# Fitting a minibinder to a YkgJ family cysteine cluster protein

The surface that this minibinder covers, on a YkgJ family cysteine cluster protein from Planctomycetia, is built from helices and loops. It displays phenylalanine rings among arginines, lysines and acidic side chains. The 65-residue binder lies across it, mainly using its N-terminal loop, its first helix and the loop that follows.

Target sequence: MGHPDLEDSTVDHDTIVEDWRRNSKSHDDENYEFLRSLKFRDYGFDPDELAAELHERAFQIVDCTRCANCCKTLQIKITDADAQWIAEHLNMTPDAFAEAYLAMDENGERKFRQQPCPFLGEDDRCQIYGVRPTDCREYPFTDKEGFVFRTKGHANRALTCPAVFWMIEEMRKRSLIRTRRKRKRRT

Starting binder sequence: MPLTPSEKRALKYLPVLEAHSEEMDRSPHGKTPSTRERGRRLIKENPDLTDEDKEDLERIMGLRR

The two are predicted to dock like this:
Amino acid sequence: MGHPDLEDSTVDHDTIVEDWRRNSKSHDDENYEFLRSLKFRDYGFDPDELAAELHERAFQIVDCTRCANCCKTLQIKITDADAQWIAEHLNMTPDAFAEAYLAMDENGERKFRQQPCPFLGEDDRCQIYGVRPTDCREYPFTDKEGFVFRTKGHANRALTCPAVFWMIEEMRKRSLIRTRRKRKRRT
Amino acid sequence: MPLTPSEKRALKYLPVLEAHSEEMDRSPHGKTPSTRERGRRLIKENPDLTDEDKEDLERIMGLRR
Repeated sequence: MGHPDLEDSTVDHDTIVEDWRRNSKSHDDENYEFLRSLKFRDYGFDPDELAAELHERAFQIVDCTRCANCCKTLQIKITDADAQWIAEHLNMTPDAFAEAYLAMDENGERKFRQQPCPFLGEDDRCQIYGVRPTDCREYPFTDKEGFVFRTKGHANRALTCPAVFWMIEEMRKRSLIRTRRKRKRRT
Repeated sequence: MPLTPSEKRALKYLPVLEAHSEEMDRSPHGKTPSTRERGRRLIKENPDLTDEDKEDLERIMGLRR
């Protein structure tokens, strides 16, 4: 019997989050070294194409409204444009918004003064989703061109985001298959 | 596992590629004119690179456009 989807076992939100919880820290060194190796190893795939494919699949599977771990743990940069859009949405002046919600860090960047994010609701949903900061809209950046050059960033994001951890593990699994085939072809 | 000739060349470039990676980690939103210019500077300022090495790096780092 043919099984075109044998490798597509039932992977769902709970499976991904559980695997991340159990394994993300213990796999950190291996995942970092794999990501670093993409700068000089040819595993038989284009890293940008594969990462974009896996990014799309990961966020079709992982329901961020049931996770919200990035909103709970990260402090993100709030640009002047972000502050302006959010303030307008809240019917506040930008200065009032900044005074109420933002603080300057030691590097001169404005961030939300509160962690977890002040706009994370009790239901783990973003209360300002339509005007969320640029970094929130584009996080985790795993679909951005130049994937192999964000080694430390993606390794760190795998420690925070179950979807990123799953993506990197899937990329590493595919590298092992291509490494077997490359070794066989060369002998 | 032995490295192919292409992989050996890429490993030779690793210090430049990792320096570029540090710049890219600071600009996670993708390529910008400034990240490309800093990448070009990393290549230009390395005295150990041949013209062939520089062409390879520009291609690998996506700096030709």

Every structure and outcome here is a computational prediction, with nothing measured in the lab. Each variant is made from, and compared with, the parent sequence, meaning the best design up to that point. Mutations always refer to the binder.

## 1. L17D and E18Q

The L17D/E18Q variant, set against the parent sequence, is predicted to be a much weaker binder of the target. In the parent's first helix, L17 rests against target K39 and F149, while E18 forms a salt bridge with target R36 and touches K39. The variant cannot be placed reliably on the target, so its contacts are unknown. Removing a nonpolar contact and a charge pair together may be too costly.

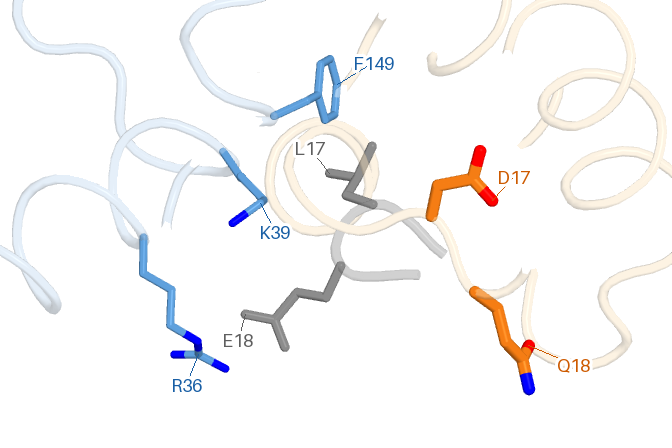
L17D and E18Q laid onto the parent's pose near target R36, K39 and F149, with old side chains gray, new ones orange and target residues blue. Dashes in these pictures mark polar contacts in a single prediction; the discussion ignores those that don't recur across predictions.

## 2. L3V, L14F and E18A

The binder with L3V, L14F and E18A is expected to bind far less avidly than the parent sequence. In the parent, loop residue L3 touches target R41, helix residue L14 lies against target K39 and F40, and E18 pairs with target R36. No trustworthy pose emerges for the variant. Alanine cannot keep the salt bridge, but either reshaped leucine site could also contribute.

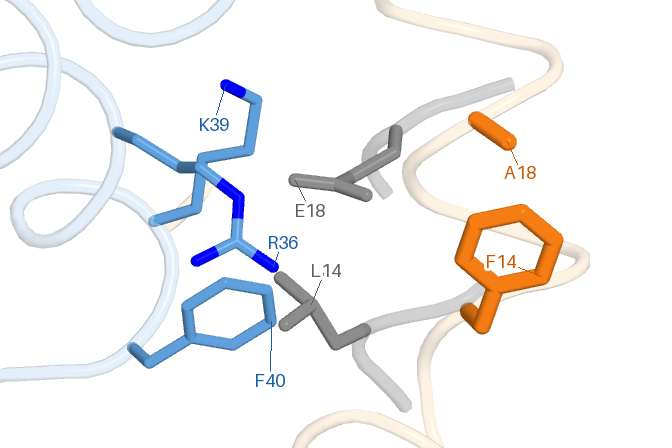
L14F and E18A beside target R36, K39 and F40.

## 3. M1Q and E18D

As a result of M1Q and E18D, predicted affinity increases. At the N-terminus, Q1 keeps methionine's backbone hydrogen bond to target R41 and its contact with target T179. The shorter D18 now forms salt bridges with both R36 and K39 of the target. Nearby, binder S21 gains a hydrogen bond to target K39, and binder L14 reaches target R36. Better placement of the negative charge is a plausible cause, though it is not tested alone. Both mutations are carried forward.

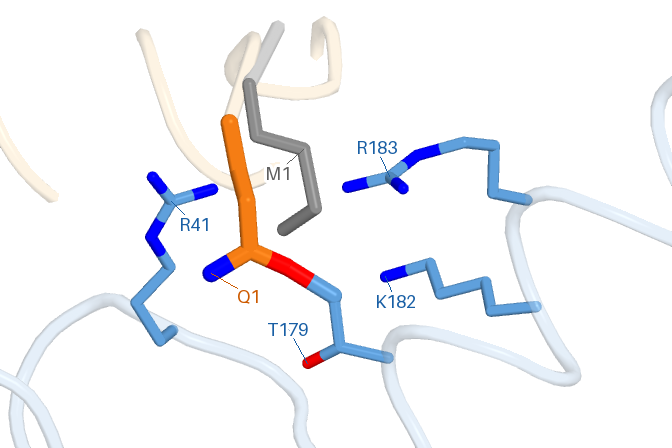
M1Q with target R41, T179, K182 and R183.

## 4. D18E and H29Y

Binding-wise, the D18E/H29Y variant is predicted to be impaired. Restoring E18 removes the salt bridge to target K39, and binder S21 loses its hydrogen bond to that lysine. In the loop after the first helix, Y29 keeps histidine's hydrogen bond to target D135, loses the one to E138 and touches T134. The reversal around position 18 supports a preference for aspartate, although this comparison mixes two changes.

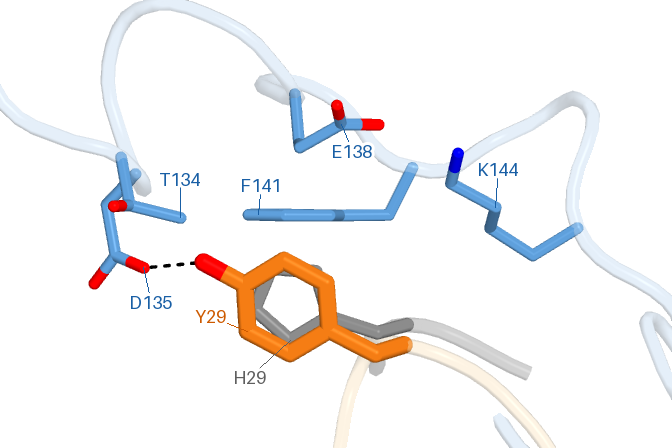
H29Y among target T134, D135, E138 and F141.

## 5. Q1L and H29Y

Here Q1L and H29Y are evaluated, and the result is modelled as a looser binder than the parent sequence. L1 retains the backbone hydrogen bond to target R41 but leaves target T179. Y29 touches only target F141, without histidine's hydrogen bonds to D135 and E138. The same tyrosine can therefore sit differently in different sequences, and either site could account for the decline.

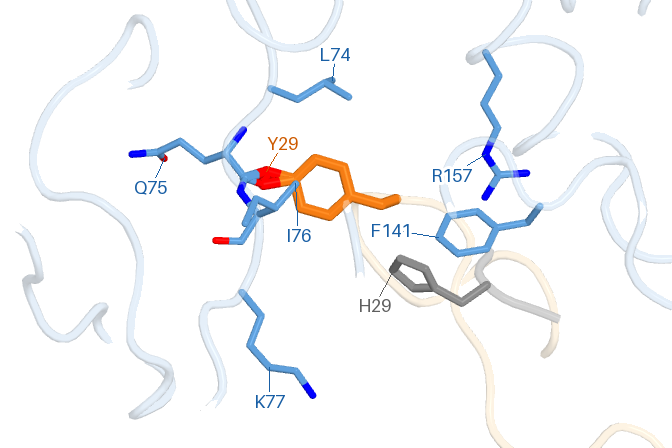
H29Y, with the parent laid onto the variant's pose, near target L74, Q75, I76, K77, F141 and R157.

## 6. T4W, A10L and L11F

Set against the parent sequence, the T4W/A10L/L11F variant is a weaker binder in the prediction. Where loop residue T4 only grazes target K182, W4 lies against target K39, F40 and D42. On the helix, L10 still meets target F40, but F11 loses hold of it. Binder Q1 and L3 also let go of target R41, suggesting that the added bulk makes new contacts at the expense of existing ones.

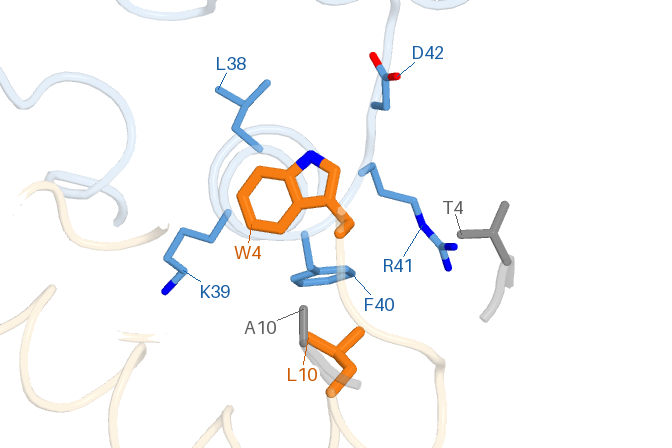
T4W and A10L, with the parent laid onto the variant's pose, near target K39, F40, R41 and D42.

## 7. H29Y, K31Y and I43V

The binder with H29Y, K31Y and I43V is expected to bind more avidly than the parent sequence. Y29 lies against target T134, E138 and F141 and hydrogen bonds to D135. In the same loop, Y31 extends lysine's contact with target E145 to G146. Position 43, in the second helix, has no lasting target contact with either side chain. Because H29Y also appears in two variants that fare worse, the broader contact of Y31 is an appealing explanation, but it is not isolated. All three mutations enter the parent sequence.

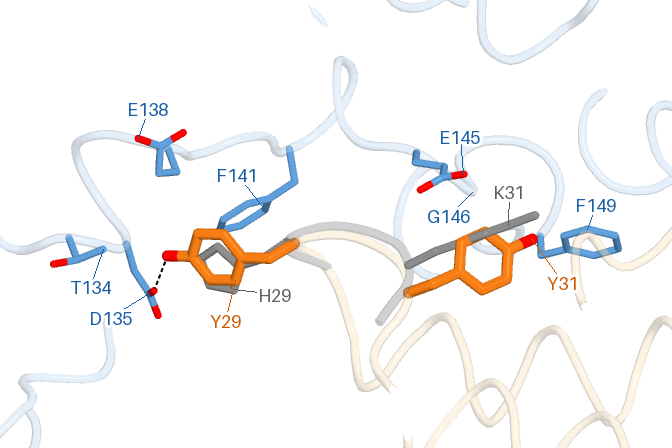
H29Y and K31Y with target T134, D135, E138, F141, E145 and G146.

## 8. A10L, L17P and D25G

As a result of A10L, L17P and D25G, computed affinity falls sharply. All three sit in the first helix, where A10 meets target F40, L17 meets target K39 and F149, and D25 touches target R150 and hydrogen bonds to the backbone of G153. The variant has no dependable pose. Proline interrupts helical hydrogen bonding and glycine adds flexibility, so the helix itself may suffer.

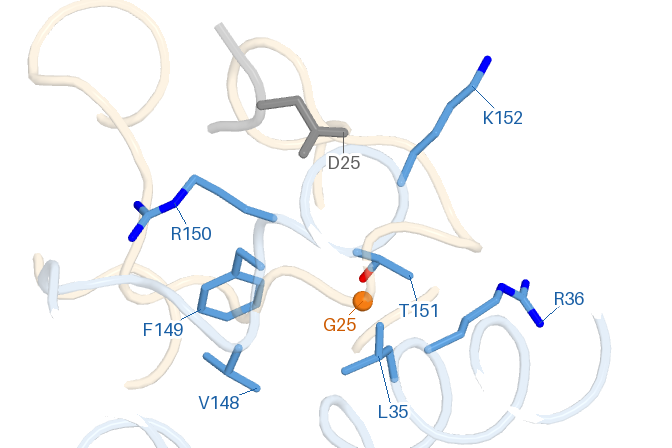
D25G laid onto the parent's pose near target F149, R150, T151 and K152.

## 9. E7K and A10Y

In predicted binding, the E7K/A10Y variant is severely impaired. Early in the first helix, E7 forms a salt bridge with target R41 and a hydrogen bond to the backbone of target D42. K7 does neither, and the binder's N-terminal loop also detaches from R41. Repulsion between lysine and arginine is a reasonable inference, though Y10, still against target F40, may add crowding.

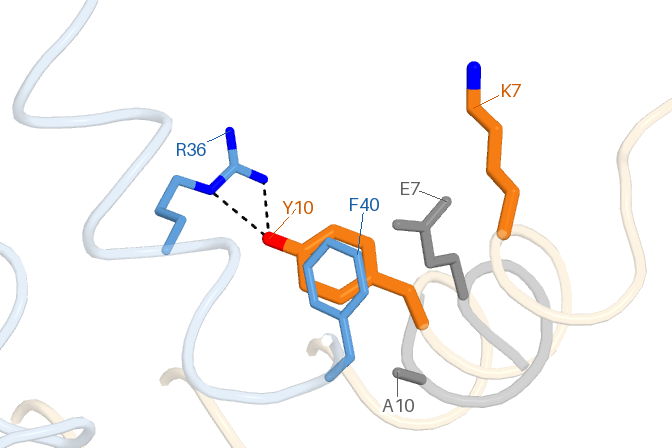
E7K and A10Y, with the parent laid onto the variant's pose, beside target R36 and F40.

## 10. H20F and S34E

The mutations under evaluation are H20F and S34E, and they yield a binder predicted to be tighter than the parent sequence. F20, in the first helix, meets target F149 just as histidine does, and its less polar ring may suit that aromatic partner better. Neither S34 nor E34, in the second helix, holds a target contact. Binder L17 and S21 actually stop packing against target F149, so contacts alone do not explain the gain. Both mutations are kept.

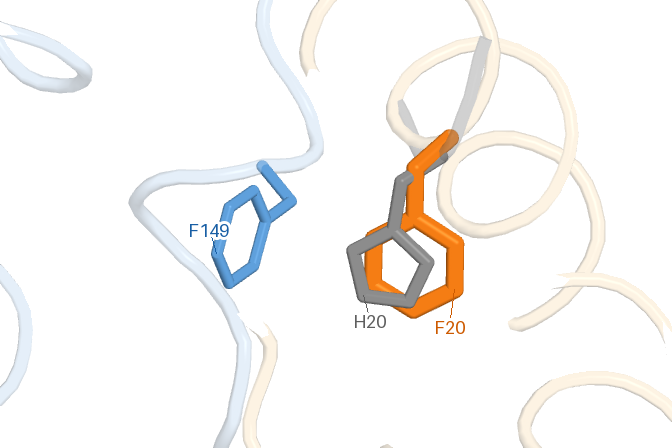
H20F beside target F149.

## 11. M24Y and Y29V

The M24Y/Y29V variant, compared with the parent sequence, is computed to be a much weaker binder. Helix residue Y24 keeps methionine's contact with target F149, adds G146 and R150, and hydrogen bonds to the backbone of E145. V29, however, gives up target T134, D135, E138 and F141 and merely brushes R150. Valine is probably too short for that patch, and the new contacts at position 24 appear not to compensate.

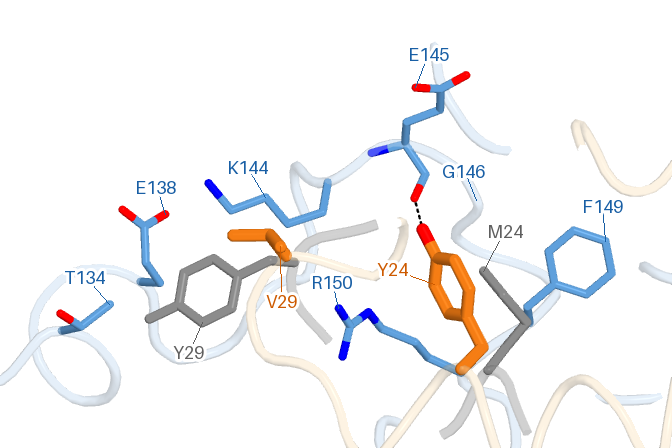
M24Y and Y29V with target T134, E138, E145, G146, F149 and R150.

## 12. L14Q and G30A

With L14Q and G30A, the binder is expected to hold the target far less avidly than the parent sequence does. L14 nestles against target R36, K39 and F40, whereas Q14 only skims R36 and F40. Loop position 30 stays marginal as either glycine or alanine. Arginine and lysine have long hydrocarbon stems, which with the phenylalanine ring likely make a better seat for leucine than for a polar amide.

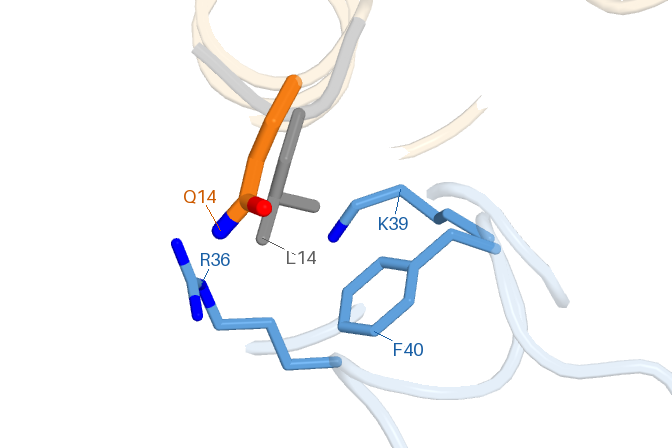
L14Q with target R36, K39 and F40.

## 13. A10W and S27D

As a result of A10W and S27D, modelled affinity decreases steeply. W10 still touches target F40, but binder L3 loses target F40 and R41, and binder Q1 loses its hydrogen bond to R41. In the loop after the helix, D27 lacks serine's backbone hydrogen bond to target R150. As in variants 6 and 9, a larger residue at position 10 accompanies lost N-terminal contacts, which suggests limited room.

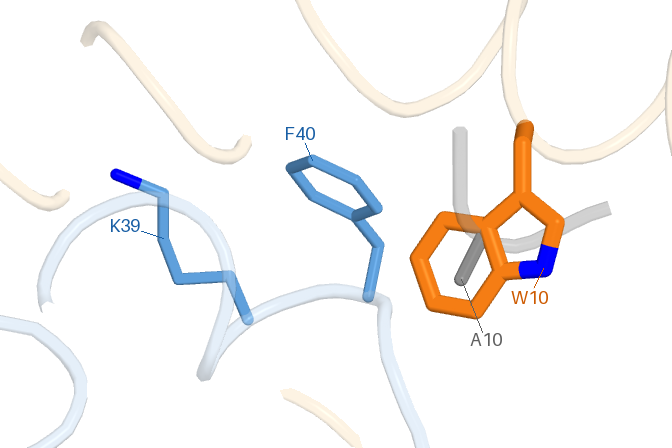
A10W beside target K39 and F40.

## 14. L17E and Y31H

Binding-wise, the L17E/Y31H variant is predicted to be essentially unchanged. E17 keeps leucine's contact with target K39 and also reaches F149, while H31 stays against target E145 and adds hydrogen bonds to it. Position 17 can thus accept an acid in this setting, so negative charge there is unlikely to explain variant 1 by itself. The parent sequence is retained.

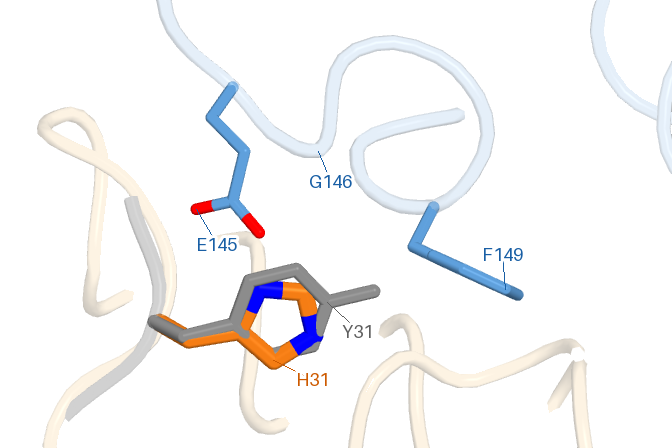
Y31H with target E145, G146 and F149.

## 15. E7Q, L11M and G30R

This variant tests E7Q, L11M and G30R, and it is modelled as a far looser binder than the parent sequence. M11 preserves the contact with target F40, and loop residue R30 gains a salt bridge to target E138. Yet Q7 loses glutamate's hold on target R41 and D42, and binder Q1 and L3 leave R41 too. Glutamine is nearly glutamate's shape, which points to the missing charge as a likely factor.

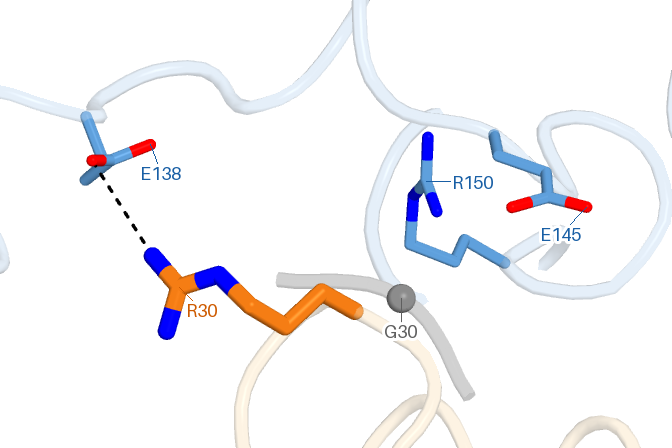
G30R with target E138, E145 and R150.

## 16. L3D and I60T

The L3D/I60T variant, set against the parent sequence, is predicted to be a roughly equivalent binder. D3 trades leucine's packing against target F40 and R41 for a salt bridge with R41, perhaps an even exchange. Position 60, in the third helix, only grazes target F149 before and after. Neither mutation is kept.

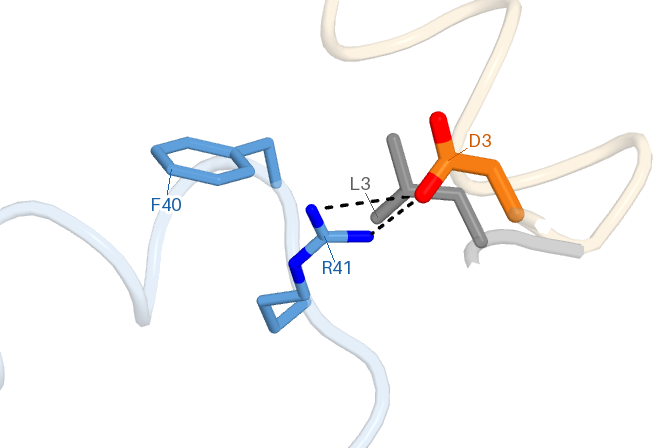
L3D beside target F40 and R41.

## 17. Y29H and I60V

The binder with Y29H and I60V is expected to bind about as avidly as the parent sequence. H29 loses tyrosine's contact with target T134 but hydrogen bonds to both D135 and E138 and stays against F141. V60 remains at the fringe of target F149. Either polar ring seems to serve at position 29, suggesting that the companion mutations matter more in variants 4, 5 and 7. The parent sequence stays.

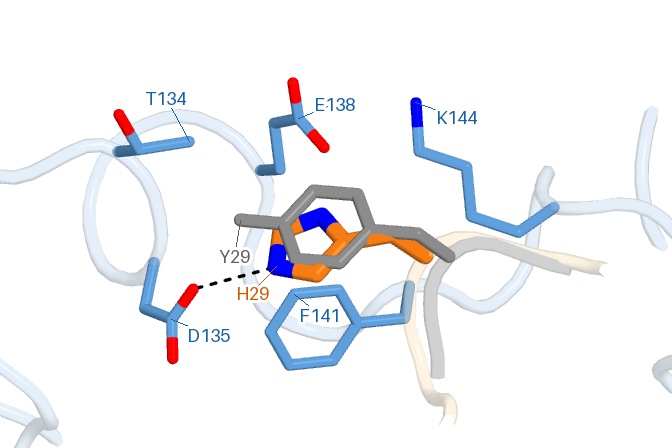
Y29H among target T134, D135, E138 and F141.

## 18. E7N and L14Y

As a result of E7N and L14Y, predicted affinity decreases. The shorter, neutral N7 engages neither R41 nor D42 of the target, and binder Q1 and L3 again lose R41. Y14 keeps target R36 and F40 but not K39. Every replacement of E7 coincides with this release of the N-terminal loop, though each comes with other mutations.

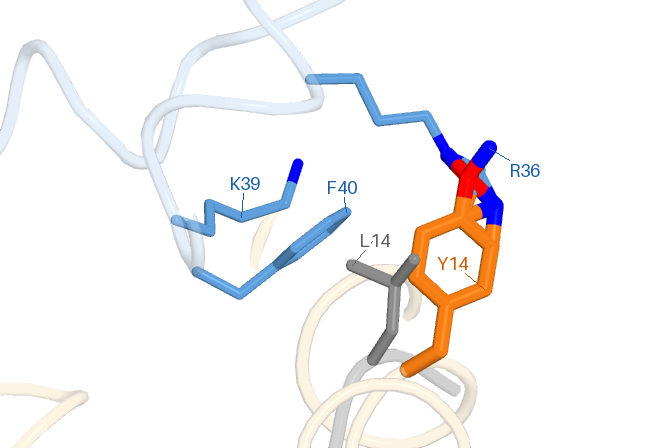
L14Y with target R36, K39 and F40.

## The resulting design

The best design overall is variant 10, which carries M1Q, E18D, H20F, H29Y, K31Y, S34E and I43V. It is predicted to bind far better than the starting design, and its interface is modelled with confidence.

Final binder sequence: QPLTPSEKRALKYLPVLDAFSEEMDRSPYGYTPETRERGRRLVKENPDLTDEDKEDLERIMGLRR

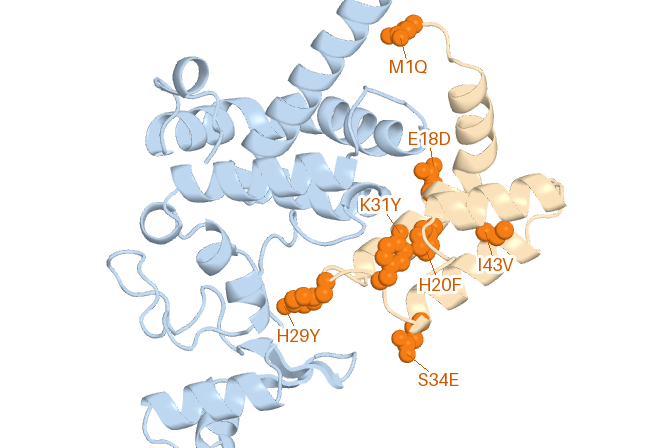
The whole final complex, with the target pale blue, the binder pale orange and side chains that differ from the start as orange spheres.

## What this target wants from a binder

The predictions favor a helix that offers acids to the target's basic residues and nonpolar side chains to its phenylalanines. Glutamate at binder position 7 pairs with target R41, and aspartate at 18 with target R36 and K39. Between them, a small A10 and the leucines at 11 and 14 cover target F40. Farther along, binder F20 and M24 meet target F149, while binder S21 and D25 hydrogen bond to the target backbone.

In the following loop, tyrosine or histidine at 29 suits target D135, E138 and F141, and either ring at 31 suits target E145. Binder positions 3, 17 and 60 appear to tolerate some polar replacements.

Because mutations come in groups, these preferences remain inferences. The predictions disfavor variants that remove the acid at 7 or 18, enlarge position 10, replace L14, shrink position 29 to valine, or put proline and glycine into the first helix. They favor keeping the existing contacts with target R41 and the patch around target F141 over adding new ones at their expense.